Q: The target is dTDP-4-dehydrorhamnose 3,5-epimerase from Pseudomonadota: MKLRSAHASGWALFSAAVHRDERGWLMEALRIDALRAHAGPVQIVQQNLSHSRRGVLRGLHYQLGAPQGKVVQVLAGRVHDVIVDLRRGSPDLGTSFALELCAADAQMLWVPPGFAHGFLALEDSLLLYGLTQAWDARLDRAIRWDSPGLAIEWPLAGAEPILSERDRRAPTFGEAELFEHGAFDDGPHSTG

The starting design is a 64-residue minibinder: MTEEEAEEAYARIFELAQELNTGKPSEEERDEIWDEIDELLEQLAAYYEENGLGSPEAVVHVAN

The two are predicted to dock like this:
Amino acid sequence: MKLRSAHASGWALFSAAVHRDERGWLMEALRIDALRAHAGPVQIVQQNLSHSRRGVLRGLHYQLGAPQGKVVQVLAGRVHDVIVDLRRGSPDLGTSFALELCAADAQMLWVPPGFAHGFLALEDSLLLYGLTQAWDARLDRAIRWDSPGLAIEWPLAGAEPILSERDRRAPTFGEAELFEHGAFDDGPHSTG
Amino acid sequence: MTEEEAEEAYARIFELAQELNTGKPSEEERDEIWDEIDELLEQLAAYYEENGLGSPEAVVHVAN
């Protein structure tokens, strides 16, 4: 598992080695030691699978109280993936980051605790999420995908996204409950 | 669904995803693969809900 890019706010993109021959292929999945070298002492405690049809937009999702780090992987298909720093006191608060993730090259995105996550399915896509904290319905939150102030450029090409009712009715970034000052004092702000 | 059946469903979904990535299926074959993935994800969603493990991001949102 190789680091491909990273940002000082703490997110990172990795890729896995894929070995192919006439019999098939062998791939390293998540290397927890490689993740921990970047993210510190994290552990994946839950894995989720989802299928999103082309044009489905999910997010922006995060969890308060028991914040989740996420390892996002596309098992089939292709997505425009977006993360947003929601940490009060972060120099990157409200900054959105976008990446195209696909099954090719076995990409894996580390989303630190304190970020919201969402995506637009550019084709039918199967996603695998590794979570560092279990999902808790009482702590689960959403921010509206088109929030004023986030300046997210969704590649919709004039189409309307397909949204769940929850995501359609989510508060905007300006209205949402965020991670408060000091919640991550020794947190994932990486200088490298 | 038993825990063993849930593990088998997960393994089958990974096999189907591999077919989508490397098998170069026809459009009809691709639709059939996604239909099977959706059926397996629906079974897993029911299993997780019955065991108190459900979440909005955990399993198939067939209508989405």

Where do they meet?

A: The binder's two helices lie against target strands carrying Leu49, His51, Leu75 and Ala76. A binder loop reaches target Trp135, then leads into a short strand paired with the backbone of target Leu49. All structures and binding effects here are computed, not measured.

Q: What does Y10F do in the first helix?

A: Predicted binding is unchanged. Either ring rests on target Leu49, so the hydroxyl appears dispensable here. The starting design remains the parent sequence, the best so far and the basis for new variants.

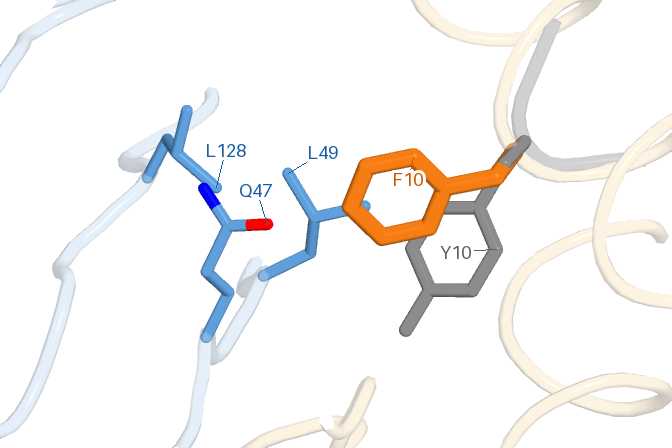
Y10F near target Gln47, Leu49 and Leu128, with the old side chain gray, the new one orange and target residues blue. Throughout, dashed lines are the polar contacts of just the one model drawn; the text follows the consensus of the predictions, so the two can differ.

Q: What about S55F in the loop, with V60A and H61F in the strand?

A: Predicted binding stays about level, and none is kept. Binder Phe55 touches target Asn48 as well as Trp135, while Ala60 remains peripheral. Binder residue 61 leaves target Arg58 for packing and a backbone hydrogen bond with Gln47, and binder Glu57 gains a salt bridge to that arginine.

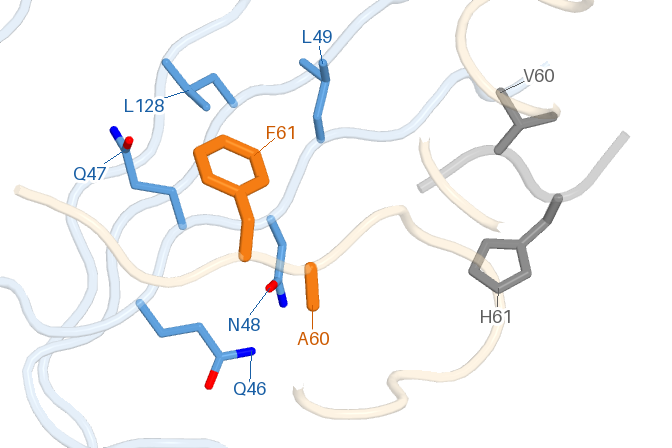
H61F and V60A near target Gln47 and Leu49, with the old binder overlaid on the new pose.

Q: And S55F with N21R and T22K in the first helix?

A: Predicted binding is sharply reduced. Binder Asn21 hydrogen-bonds to the backbone of target Leu75, whereas the longer arginine lies against target Ala103 and Ala104. Binder Lys22 finds no lasting partner, and residue 55 moves from target Trp135 to Asn48. The binder shifts and loses Val59's backbone bond to target Leu49, though no single mutation can be blamed.

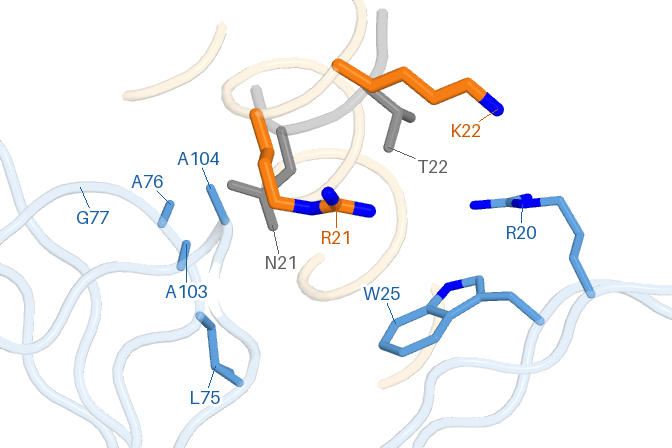
N21R and T22K near target Trp25, Leu75, Ala103 and Ala104.

Q: How do D38E, A58R and V59I fare?

A: They reduce predicted binding. In the binder's second helix, Glu38 preserves the hydrogen bond to target His51. Binder Arg58 keeps its backbone bond to target Leu49 but stops touching Asn48, while Ile59 loses its own bond to Leu49. The larger side chains may fit poorly where the strands pair.

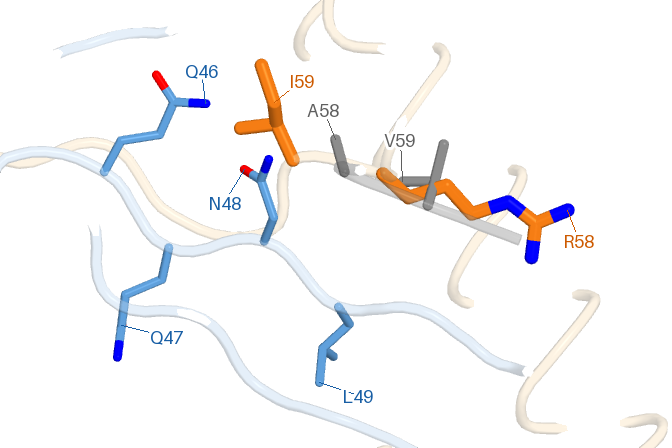
A58R and V59I beside target Gln46 through Leu49.

Q: Suppose V60A and H61F come with V62P?

A: Predicted binding is improved, making this the parent sequence. Binder Phe61 trades histidine's contact with target Arg58 for a backbone bond to Gln47 and packing against Gln47 and Leu49, which plausibly suits a nonpolar ring. Binder Ala60 and Pro62 only graze the target. Since V60A and H61F give no gain alongside S55F, adding proline or retaining serine may matter.

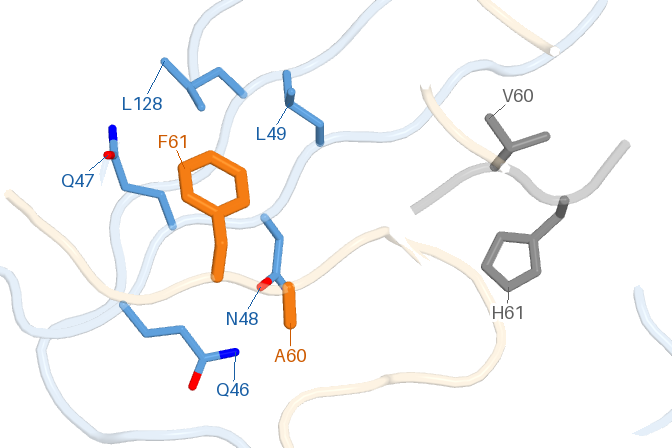
H61F and V60A near target Gln47, Leu49 and Leu128, with the old binder superimposed on the new pose.

Q: What does Y10F do in this background?

A: It improves predicted binding and is carried forward. The ring still meets target Leu49, while binder Ala17 loses contact with target Leu75. Those contacts do not explain the gain, but a mutation's effect evidently can depend on the surrounding sequence.

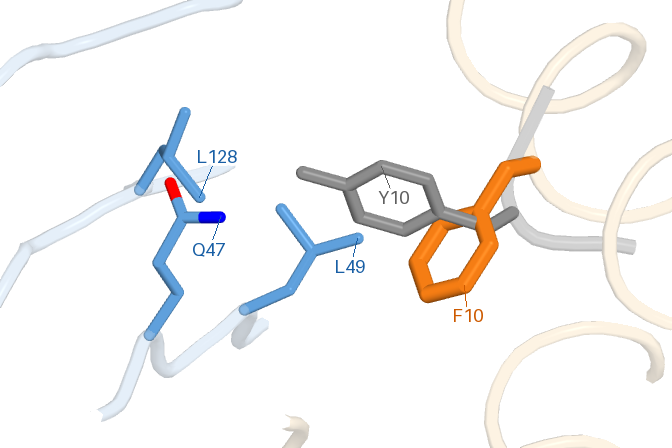
Y10F beside target Gln47, Leu49 and Leu128.

Q: And E57D in the loop?

A: There is little change in predicted binding, so glutamate stays. The shorter aspartate loses a hydrogen bond to target Ser164 but keeps the salt bridge to Arg58, suggesting that the charge pair matters more. Both acids sit near the like charge of target Asp167.

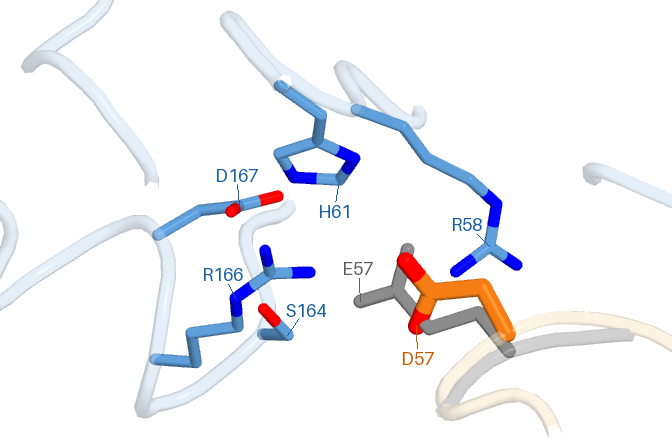
E57D near target Arg58, Ser164 and Asp167.

Q: What happens with F14I, S55F and E57L?

A: Predicted binding is greatly reduced. Binder Ile14 only brushes target Leu75, where phenylalanine sits snugly. Binder Phe55 exchanges serine's hydrogen bond to target Asn48 for contact with Trp135, and the uncharged leucine at binder position 57 loses target Arg58 and Ser164. The pose moves, and any of these losses could contribute.

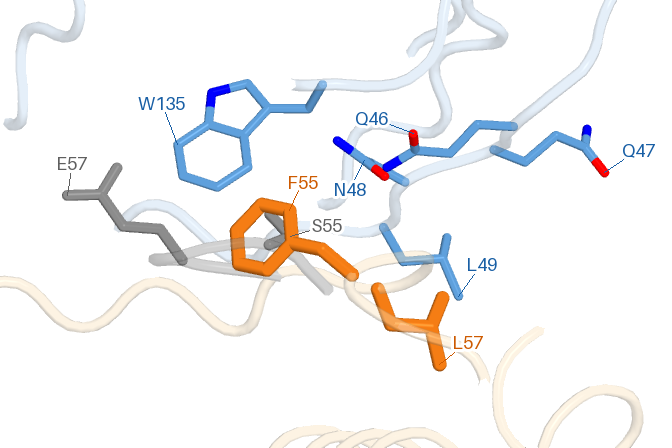
E57L and S55F near target Asn48, Leu49 and Trp135, with the old binder overlaid on the new pose.

Q: How about L20W, D38K and E57I?

A: This variant has far lower predicted binding. It cannot be placed reliably, so its contacts are unknown. In the parent sequence, these positions meet target Ala76, His51 and Arg58 respectively, so added bulk, reversed charge and a missing salt bridge are all possible causes.

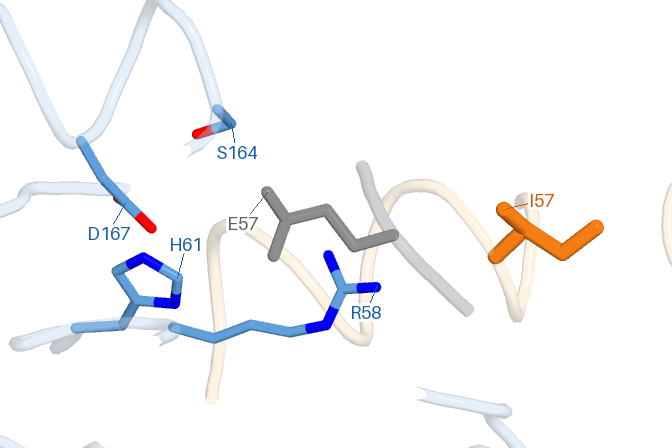
E57I near target Arg58, Ser164 and Asp167, with the variant placed on the earlier design's pose.

Q: What does F14Y do alone?

A: It leaves predicted binding essentially unchanged and is not adopted. Both rings lie against target Leu75, apparently with room for the hydroxyl.

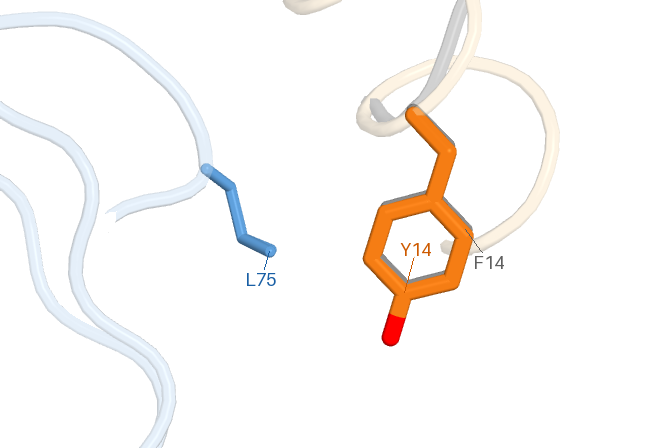
F14Y beside target Leu75.

Q: And V59N in the strand?

A: A large reduction in predicted binding follows. The backbone bond to target Leu49 disappears, and the binder's loop loses contacts with target Gln46. Although that bond uses the main chain, valine's particular shape may hold it in position.

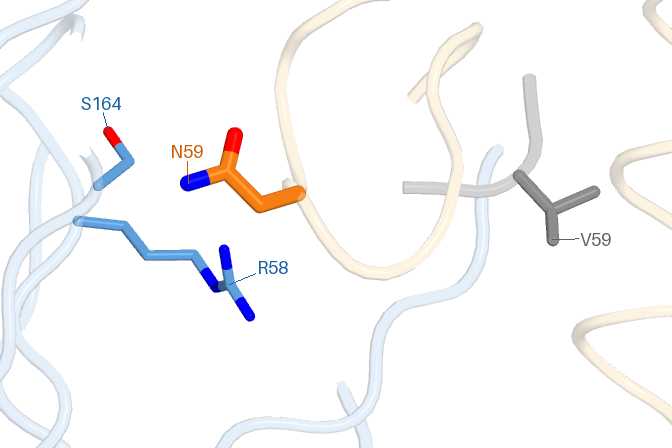
V59N with target Arg58 and Ser164, the old binder overlaid on the new pose.

Q: What about V59P?

A: Predicted binding is again much reduced. The same contacts vanish and the binder shifts. Proline lacks the amide hydrogen used in strand pairing, but isoleucine and asparagine also lose the bond, suggesting a specific fit for valine.

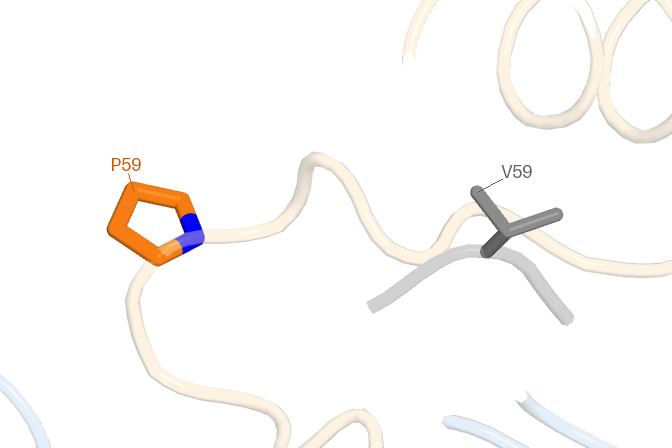
V59P, with the old binder superimposed on the new pose.

Q: What comes of N21K, D38R and A58M?

A: Together they strongly reduce predicted binding. Binder Lys21 gives up the bond to target Leu75 and touches Ala103. Binder Arg38 gains a salt bridge to target Asp124 but loses the hydrogen bond to His51. Binder Met58 keeps target Asn48 but loses Ser50. The new charge pair apparently cannot offset the losses.

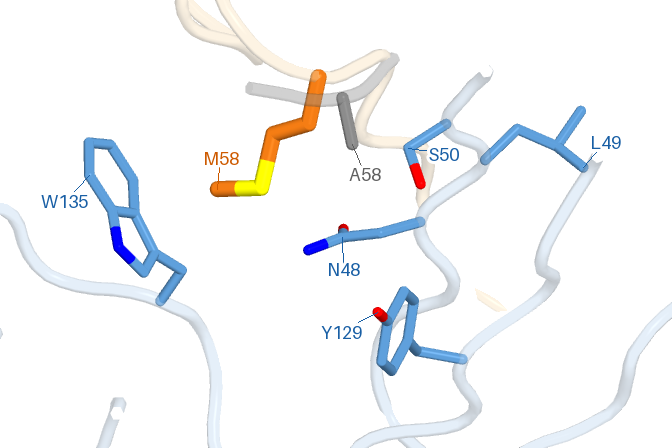
A58M near target Asn48, Ser50 and Trp135.

Q: And F14Y, G54F and E57D?

A: Predicted binding is improved, and all three enter the parent sequence. Binder Phe54 replaces glycine's backbone bond to target Gln46 with packing against Trp135. Binder Tyr14 and Asp57 keep target Leu75 and Arg58 as partners. Those two mutations are neutral individually, so the new aromatic contact is a likely contributor, though G54F is not tested alone.

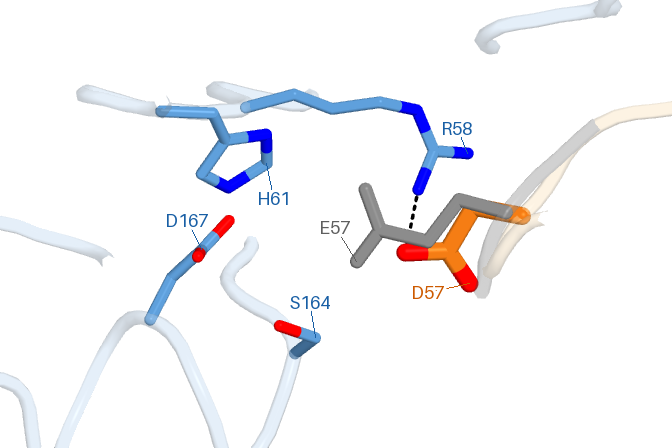
E57D beside target Arg58, Ser164 and Asp167.

Q: What does W34I do in the second helix?

A: It reduces predicted binding steeply. Tryptophan spans target His51, Ala76, Asp124, Ser125 and Leu126, whereas isoleucine reaches only Asp124. This patch seems to need the broad indole ring.

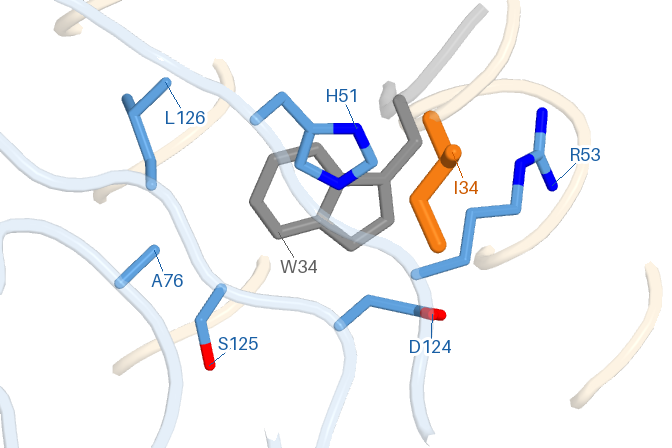
W34I near target His51, Ala76, Asp124 and Leu126.

Q: How does F61S fare?

A: Predicted binding is severely reduced. Serine loses both the backbone bond to target Gln47 and the packing against Gln47, Asn48 and Leu128. The pose changes, and binder Phe54 leaves target Trp135, suggesting that the ring at position 61 anchors both strand and loop.

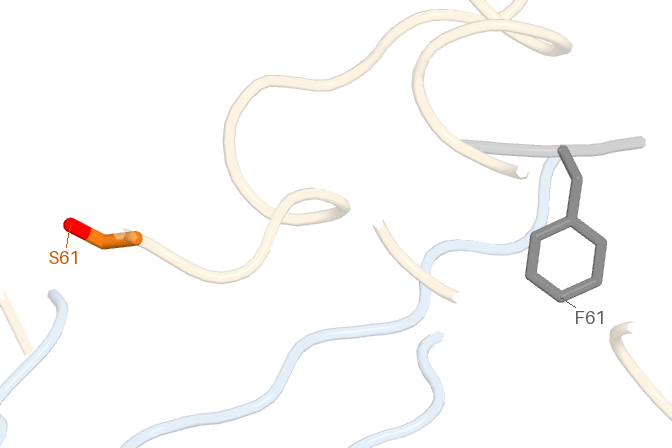
F61S, with the old binder overlaid on the new pose.

Q: And L53H in the loop?

A: Predicted binding holds steady, so the parent sequence stands. Leucine only skims target Gln46, and histidine makes no persistent contact. Binder Ala63 gains a backbone bond to target Val45 without evident benefit.

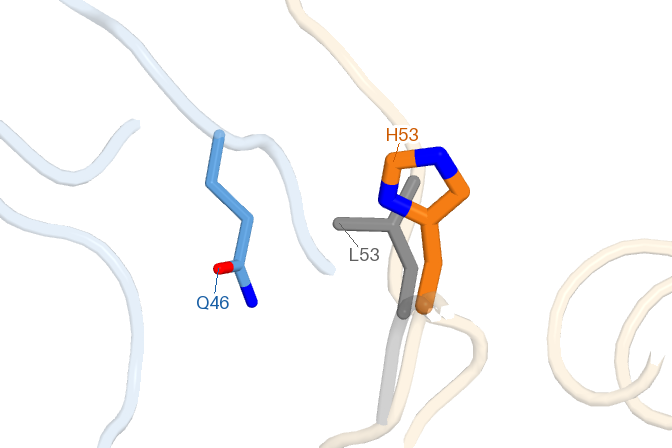
L53H near target Gln46.

Q: Which design is best overall?

A: The one carrying Y10F, F14Y, G54F, E57D, V60A, H61F and V62P: MTEEEAEEAFARIYELAQELNTGKPSEEERDEIWDEIDELLEQLAAYYEENGLFSPDAVAFPAN

Its predicted binding is greatly improved over the start, and its interface is modelled with confidence.

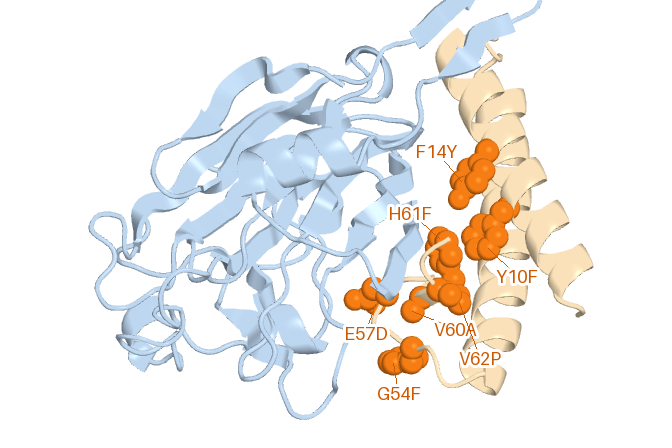
The final complex, with the target pale blue, the binder pale orange and side chains that differ from the start as orange spheres.

Q: What does this target want from a binder?

A: On the helices, the predictions favor Trp34 across the patch around target His51, Phe10 against target Leu49, and phenylalanine or tyrosine at position 14 against target Leu75. They also favor keeping binder Asn21 and Asp38 as hydrogen-bonding residues, though that evidence comes from combined mutations.

In the binder's loop and strand, they favor Phe54 against target Trp135, either acid at position 57 facing target Arg58, Val59 paired with target Leu49, and Phe61 against target Gln47. They argue against shrinking binder Trp34 or Phe61 and against replacing Val59. Less certainly, they disfavor long positive side chains at positions 21 and 38, bulk at 58, and nonpolar residues at 57.